Researcher: How does a binder grip a surface crowded with both kinds of charge? This site on a Cytophagales acylphosphatase offers a helix rich in glutamate and basic residues, a small hydrophobic patch and a neighbouring strand.

The target is: MKNLRILVSGKVQGVFFRASARSEAKAQNLVGFAKNLPDGDVLIEAMGEEESLEKFLKWCSRGPIMAQVNSVKTEEIPLSDFTSFDINY

The starting nanobody is: EVQLVESGGGLVQAGGSLRLFCAASGFTFSDYLMSWLRQAPGKRREWVALIFKTGVTDYADSVKDRFTISRDNAKNTVSLQMNSLKPEDTAIYFCARGRPYTIGRGDSAYAYWGQGTQVTVSS

Modeller: All structures and outcomes here are computed predictions, and real binding may differ. Numbering is sequential along each chain, with no antibody scheme. Every swap is in the binder and is judged against the baseline, the best design so far.

Researcher: Is the Phe52 to Leu variant expected to keep, gain or lose binding?

Modeller: Likely to lose binding. In CDR2, Phe52 rests against the target helix at Glu54, Leu57 and Lys58. Leucine reaches only Glu54. Its neighbours pick up contacts, but these apparently cannot replace the broad ring.

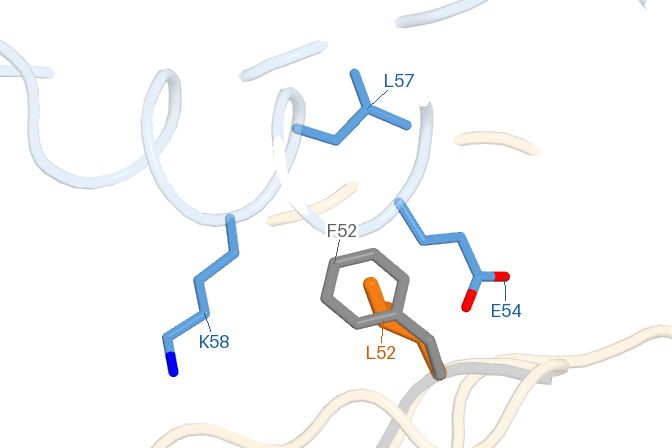
Phe52 to Leu, with the old side chain gray, the new one orange, and target Glu54, Leu57 and Lys58 blue. Only one of the repeated predictions is pictured each time, with dashes for its possible hydrogen bonds; the description keeps to bonds found in a majority of the models.

Researcher: Suppose Gly55 to Ala, Val56 to Ala and Arg105 to Gly come together. What happens?

Modeller: Binding probably weakens greatly. In the baseline, Gly55 grazes target Glu54, Val56 lies against target Glu54 and Lys55, and Arg105 in CDR3 engages target Ser61 and Arg62. The variant has no reliable placement, and no single swap can be blamed.

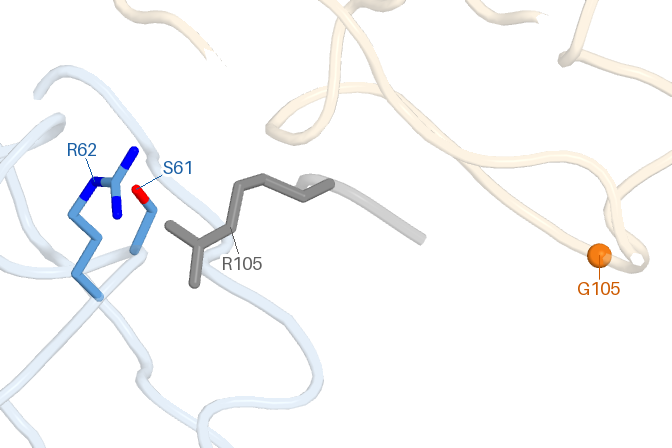
Arg105 to Gly near target Ser61 and Arg62, with the variant overlaid on the baseline pose.

Researcher: Is binding worse or better with Arg105 to Glu alone?

Modeller: Far worse, in the prediction. Arg105 sits near the target's positive Arg62, so an acid looks attractive. Yet arginine leans on that residue and hydrogen bonds to target Ser61, through both its side chain and backbone. Glutamate holds no lasting contact, suggesting that reach and hydrogen bond donors outweigh the repulsion.

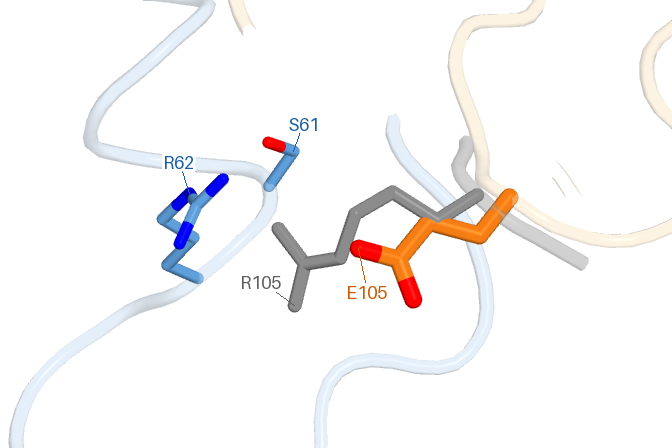
Arg105 to Glu beside target Ser61 and Arg62.

Researcher: With Phe52 to Leu, Lys53 to His and Val56 to Ala, does it bind more tightly or more loosely?

Modeller: Much more loosely, as modelled, with no dependable pose. Two swaps shrink side chains lying on the helix, and mostly neutral histidine would probably forfeit Lys53's salt bridge to target Glu50. Their shares cannot be separated.

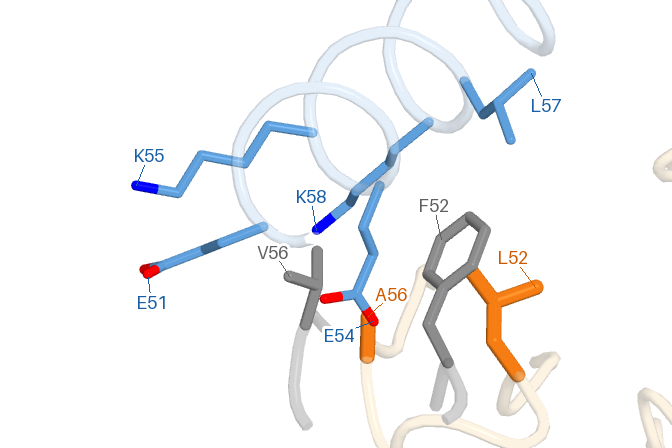
Phe52 to Leu and Val56 to Ala, with target Glu51, Glu54, Lys55, Leu57 and Lys58.

Researcher: What happens to binding with Phe52 to Gln, Lys53 to His and Tyr59 to Gln?

Modeller: It likely drops sharply, and the pose is again uncertain. Tyr59 bonds to target Arg62 through its backbone, which glutamine could also do, so losing the Phe52 ring and Lys53 charge seems the likelier cause.

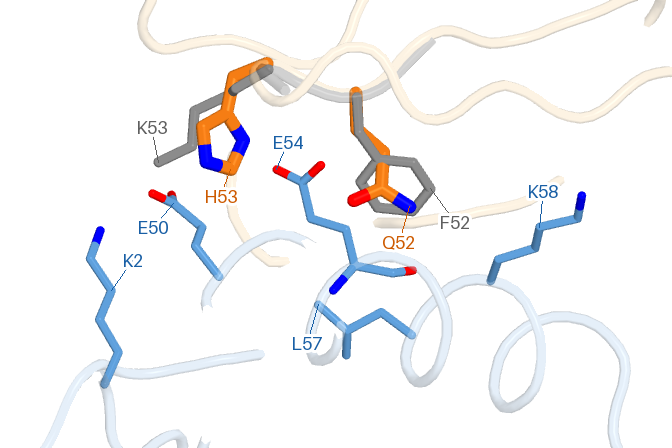
Phe52 to Gln and Lys53 to His, overlaid on the baseline pose, with target Lys2, Glu50, Glu54, Leu57 and Lys58.

Researcher: Does a variant with Lys53 to Arg, Thr54 to Lys and Tyr101 to Ser keep, gain or lose binding?

Modeller: Likely to keep it. Arginine preserves the bridge to target Glu50, still near the target's like-charged Lys2. Lysine gives up threonine's side-chain hydrogen bond to target Glu54 but retains the packing and backbone bond. Ser101 pairs with target Thr74 backbone to backbone, as tyrosine does. The baseline stays.

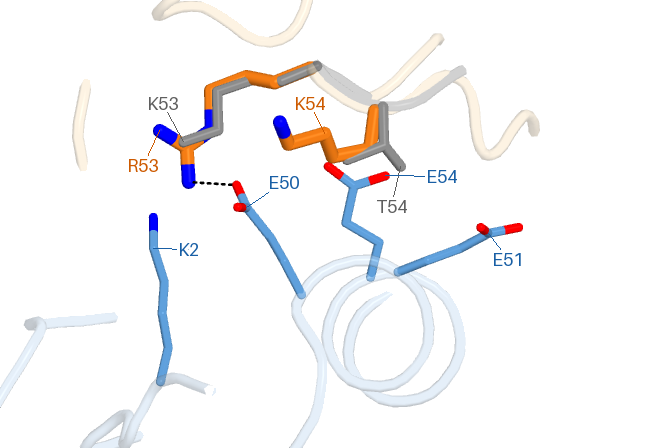
Thr54 to Lys and Lys53 to Arg, with target Lys2, Glu50, Glu51 and Glu54.

Researcher: Suppose the swaps are Phe52 to Gln, Thr54 to Arg and Asp58 to Ser?

Modeller: Binding probably weakens severely, and no trustworthy pose emerges. The ring on the helix goes, a long side chain replaces the threonine beside target Glu50 and Glu54, and serine cannot reproduce Asp58's salt bridge to target Arg62. Any of these could contribute.

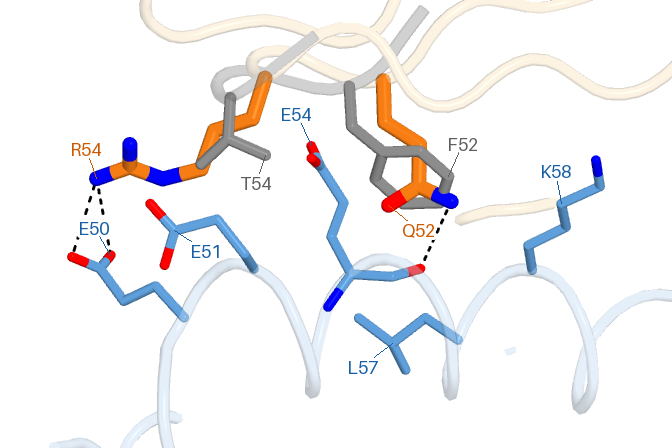
Thr54 to Arg and Phe52 to Gln, with target Glu50, Glu51, Glu54, Leu57 and Lys58.

Researcher: Is binding worse or better with Phe52 to Leu, Tyr101 to His and Thr102 to Ser?

Modeller: Predicted to be worse. His101 keeps the backbone bond to target Thr74, and Ser102 settles against target Lys73. But Leu52 again misses target Leu57 and Lys58, which plausibly explains the decline, given its effect alone.

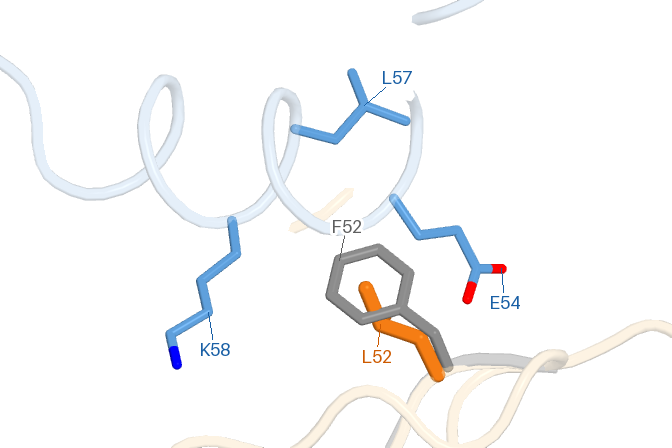
Phe52 to Leu beside target Glu54, Leu57 and Lys58.

Researcher: Does the Asp58 to Tyr variant bind more tightly or more loosely than the baseline?

Modeller: Far more loosely, by prediction. Tyrosine still touches target Lys58, but the salt bridge to target Arg62 disappears. The binder's Tyr59 and Arg105 also lose their hold on Arg62, and Arg105 loses a bond to target Ser61. The acid seems to organize this whole positive corner.

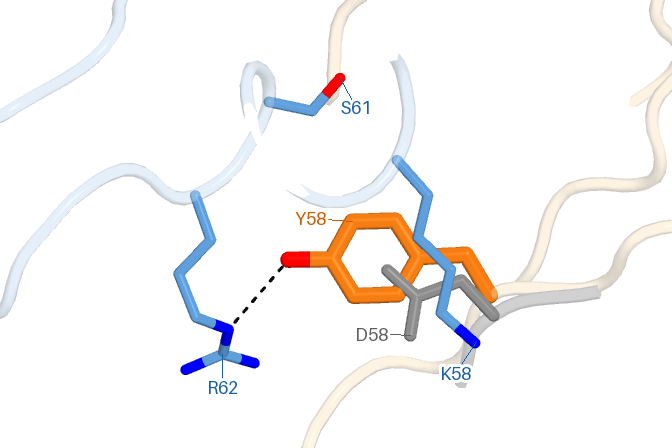
Asp58 to Tyr with target Lys58, Ser61 and Arg62.

Researcher: What happens with Tyr59 to Trp, Tyr101 to Phe and Thr102 to Ile?

Modeller: Binding likely stays put. Positions 59 and 101 keep their backbone bonds to target Arg62 and Thr74, and position 102 still only brushes the strand. The binder's Asp61 gains a bridge to target Arg62, while Arg105 loses its bond to the backbone of target Ser61, perhaps an even trade.

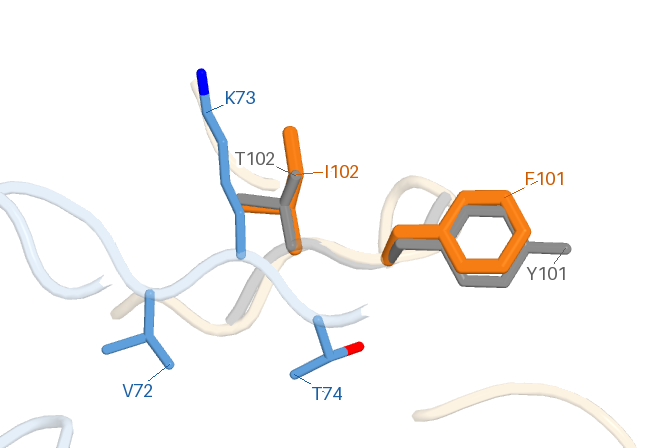
Tyr101 to Phe and Thr102 to Ile along target Val72, Lys73 and Thr74.

Researcher: Is Phe52 to Tyr expected to keep, gain or lose binding?

Modeller: Likely to keep it. The ring still covers target Glu54 and Lys58, and it exchanges contact with target Leu57 for a hydrogen bond to the Lys58 backbone. Set beside leucine, this suggests that a flat aromatic face suits these long, charged side chains.

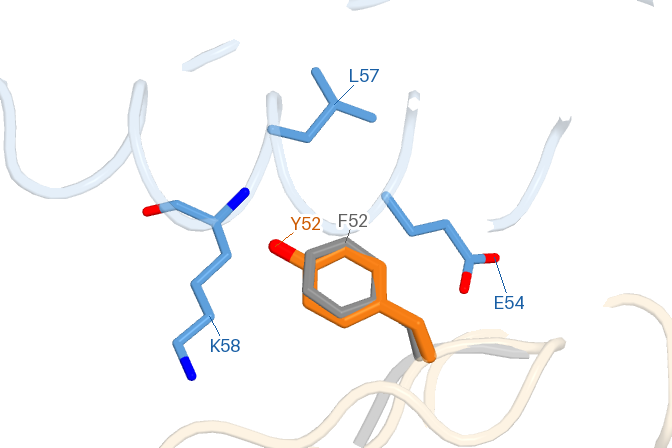
Phe52 to Tyr beside target Glu54, Leu57 and Lys58.

Researcher: Suppose Leu33 to Ala, Tyr101 to Gly and Arg105 to Glu are introduced?

Modeller: Binding probably weakens greatly, with no credible pose. In the baseline, Leu33 of CDR1 has no persistent target contact, and Tyr101 bonds through its backbone. Arg105 to Glu is very damaging alone and could account for this, leaving the other swaps unjudged.

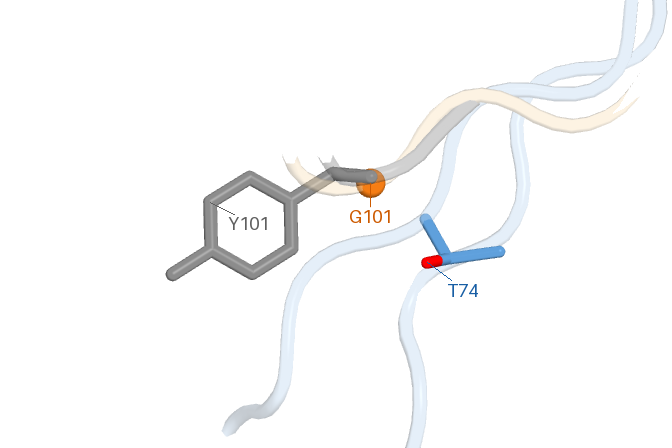
Tyr101 to Gly beside target Thr74.

Researcher: Is binding worse or better with Thr57 to Ala, Thr102 to Ile and Ile103 to Val?

Modeller: Better, as computed, and this becomes the baseline. Ala57 keeps the backbone bond to target Lys58, and Ile102 only skims target Val72 and Lys73. Val103 retains its backbone pairing with Val72 and shifts its packing there from target Leu57. Lys53 gains a backbone bond to target Glu54, though that also appears in weaker variants. A snugger fit to the strand is plausible, but no swap earns individual credit.

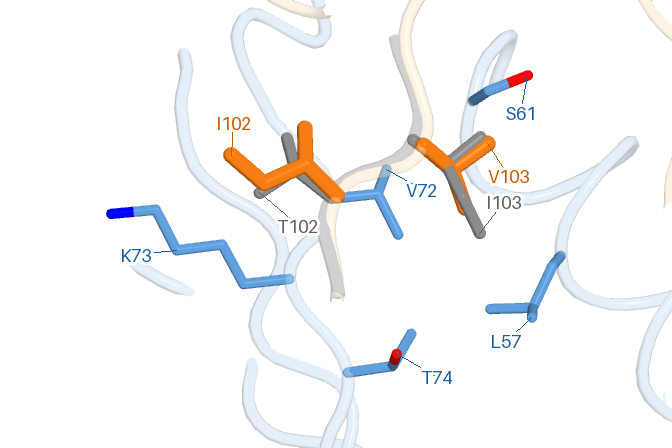
Ile103 to Val and Thr102 to Ile, with target Leu57, Ser61, Val72, Lys73 and Thr74.

Researcher: On that baseline, does Tyr101 to Gly make binding tighter or looser?

Modeller: Tighter, in the model, so it is carried forward too. The backbone bond to target Thr74 persists, and Val103 now also reaches target Leu57. Glycine's flexibility may let the loop settle closer. Its earlier appearance alongside Arg105 to Glu shows how a poor combination can hide a useful swap.

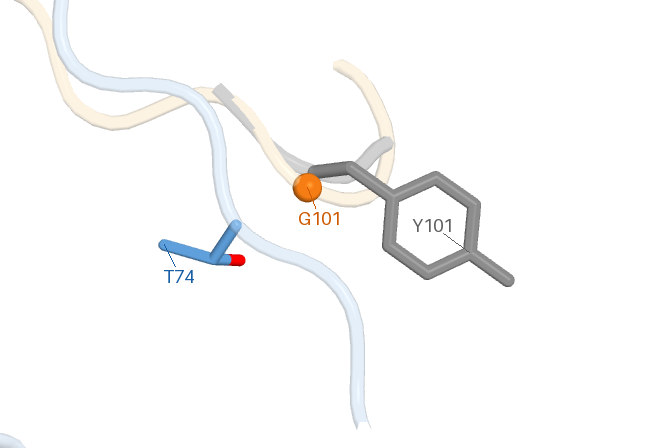
Tyr101 to Gly with target Thr74.

Researcher: What happens to binding in the Thr54 to Leu variant?

Modeller: It likely stays level, and threonine remains. Leucine loses the side-chain hydrogen bond to target Glu54, keeps the backbone bond and extends its packing to target Glu51. As with lysine here, the hydroxyl looks dispensable.

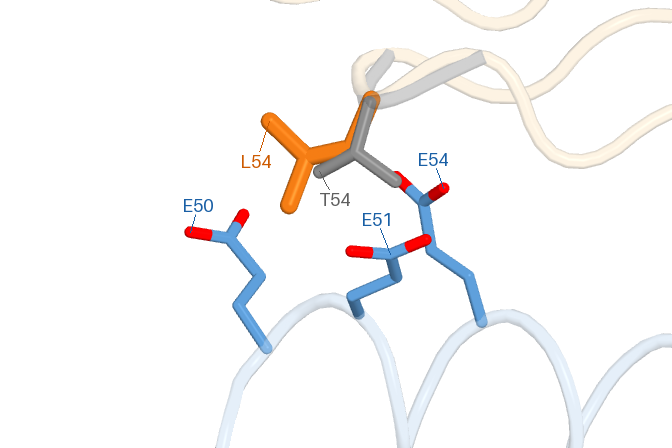
Thr54 to Leu with target Glu50, Glu51 and Glu54.

Researcher: Should Gly98 to Ala keep, gain or lose binding?

Modeller: Likely to keep it, and the swap is not adopted. Neither residue makes sustained contact with the target. Gly101 adds a backbone hydrogen bond to target Thr74, without evident benefit.

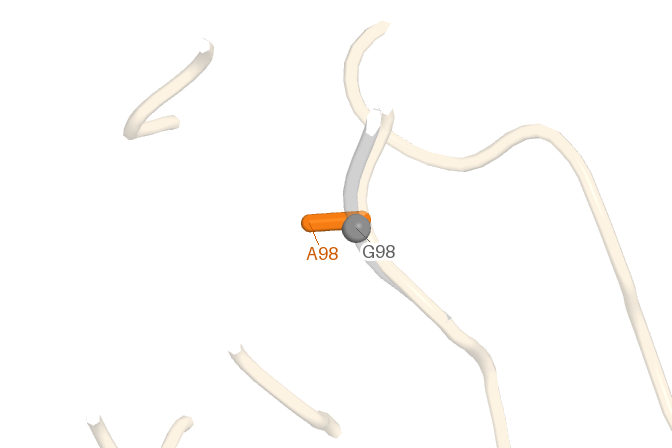
Gly98 to Ala, with no target residue close enough to draw.

Researcher: Which design comes out best overall?

Modeller: The one carrying Thr57 to Ala, Tyr101 to Gly, Thr102 to Ile and Ile103 to Val. It is predicted to bind far better than the start, with a confidently modelled interface.

Its sequence is: EVQLVESGGGLVQAGGSLRLFCAASGFTFSDYLMSWLRQAPGKRREWVALIFKTGVADYADSVKDRFTISRDNAKNTVSLQMNSLKPEDTAIYFCARGRPGIVGRGDSAYAYWGQGTQVTVSS

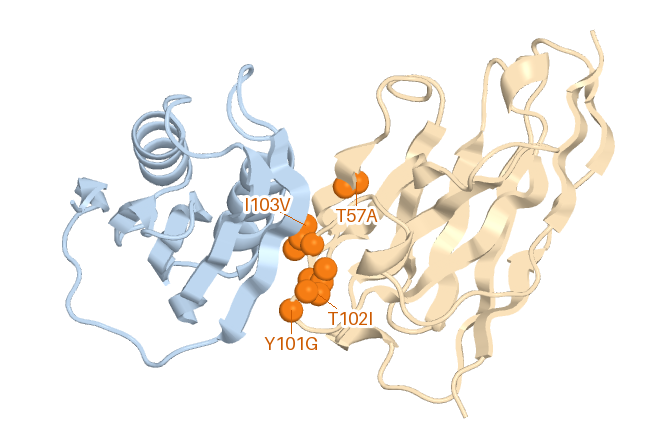
The final complex, with the target pale blue, the binder pale orange and side chains that differ from the start as orange spheres.

Researcher: What does this target want from a binder?

Modeller: Along the helix, the predictions favor an aromatic ring at binder position 52, aspartate at 58 facing target Arg62, and arginine at 105 reaching target Ser61. A positive residue at 53 for target Glu50 and valine at 56 also look useful, though that evidence comes only from combined swaps.

Along the strand, they favor backbone pairing with target Val72 and Thr74, best with glycine at binder position 101 followed by isoleucine and valine. Binder positions 54, 57 and 59 accept other side chains while their backbone bonds survive. The changes to avoid are removing the ring at 52, trading the acid at 58 for a bulky neutral residue, and reversing the charge at 105 merely because a like charge sits nearby.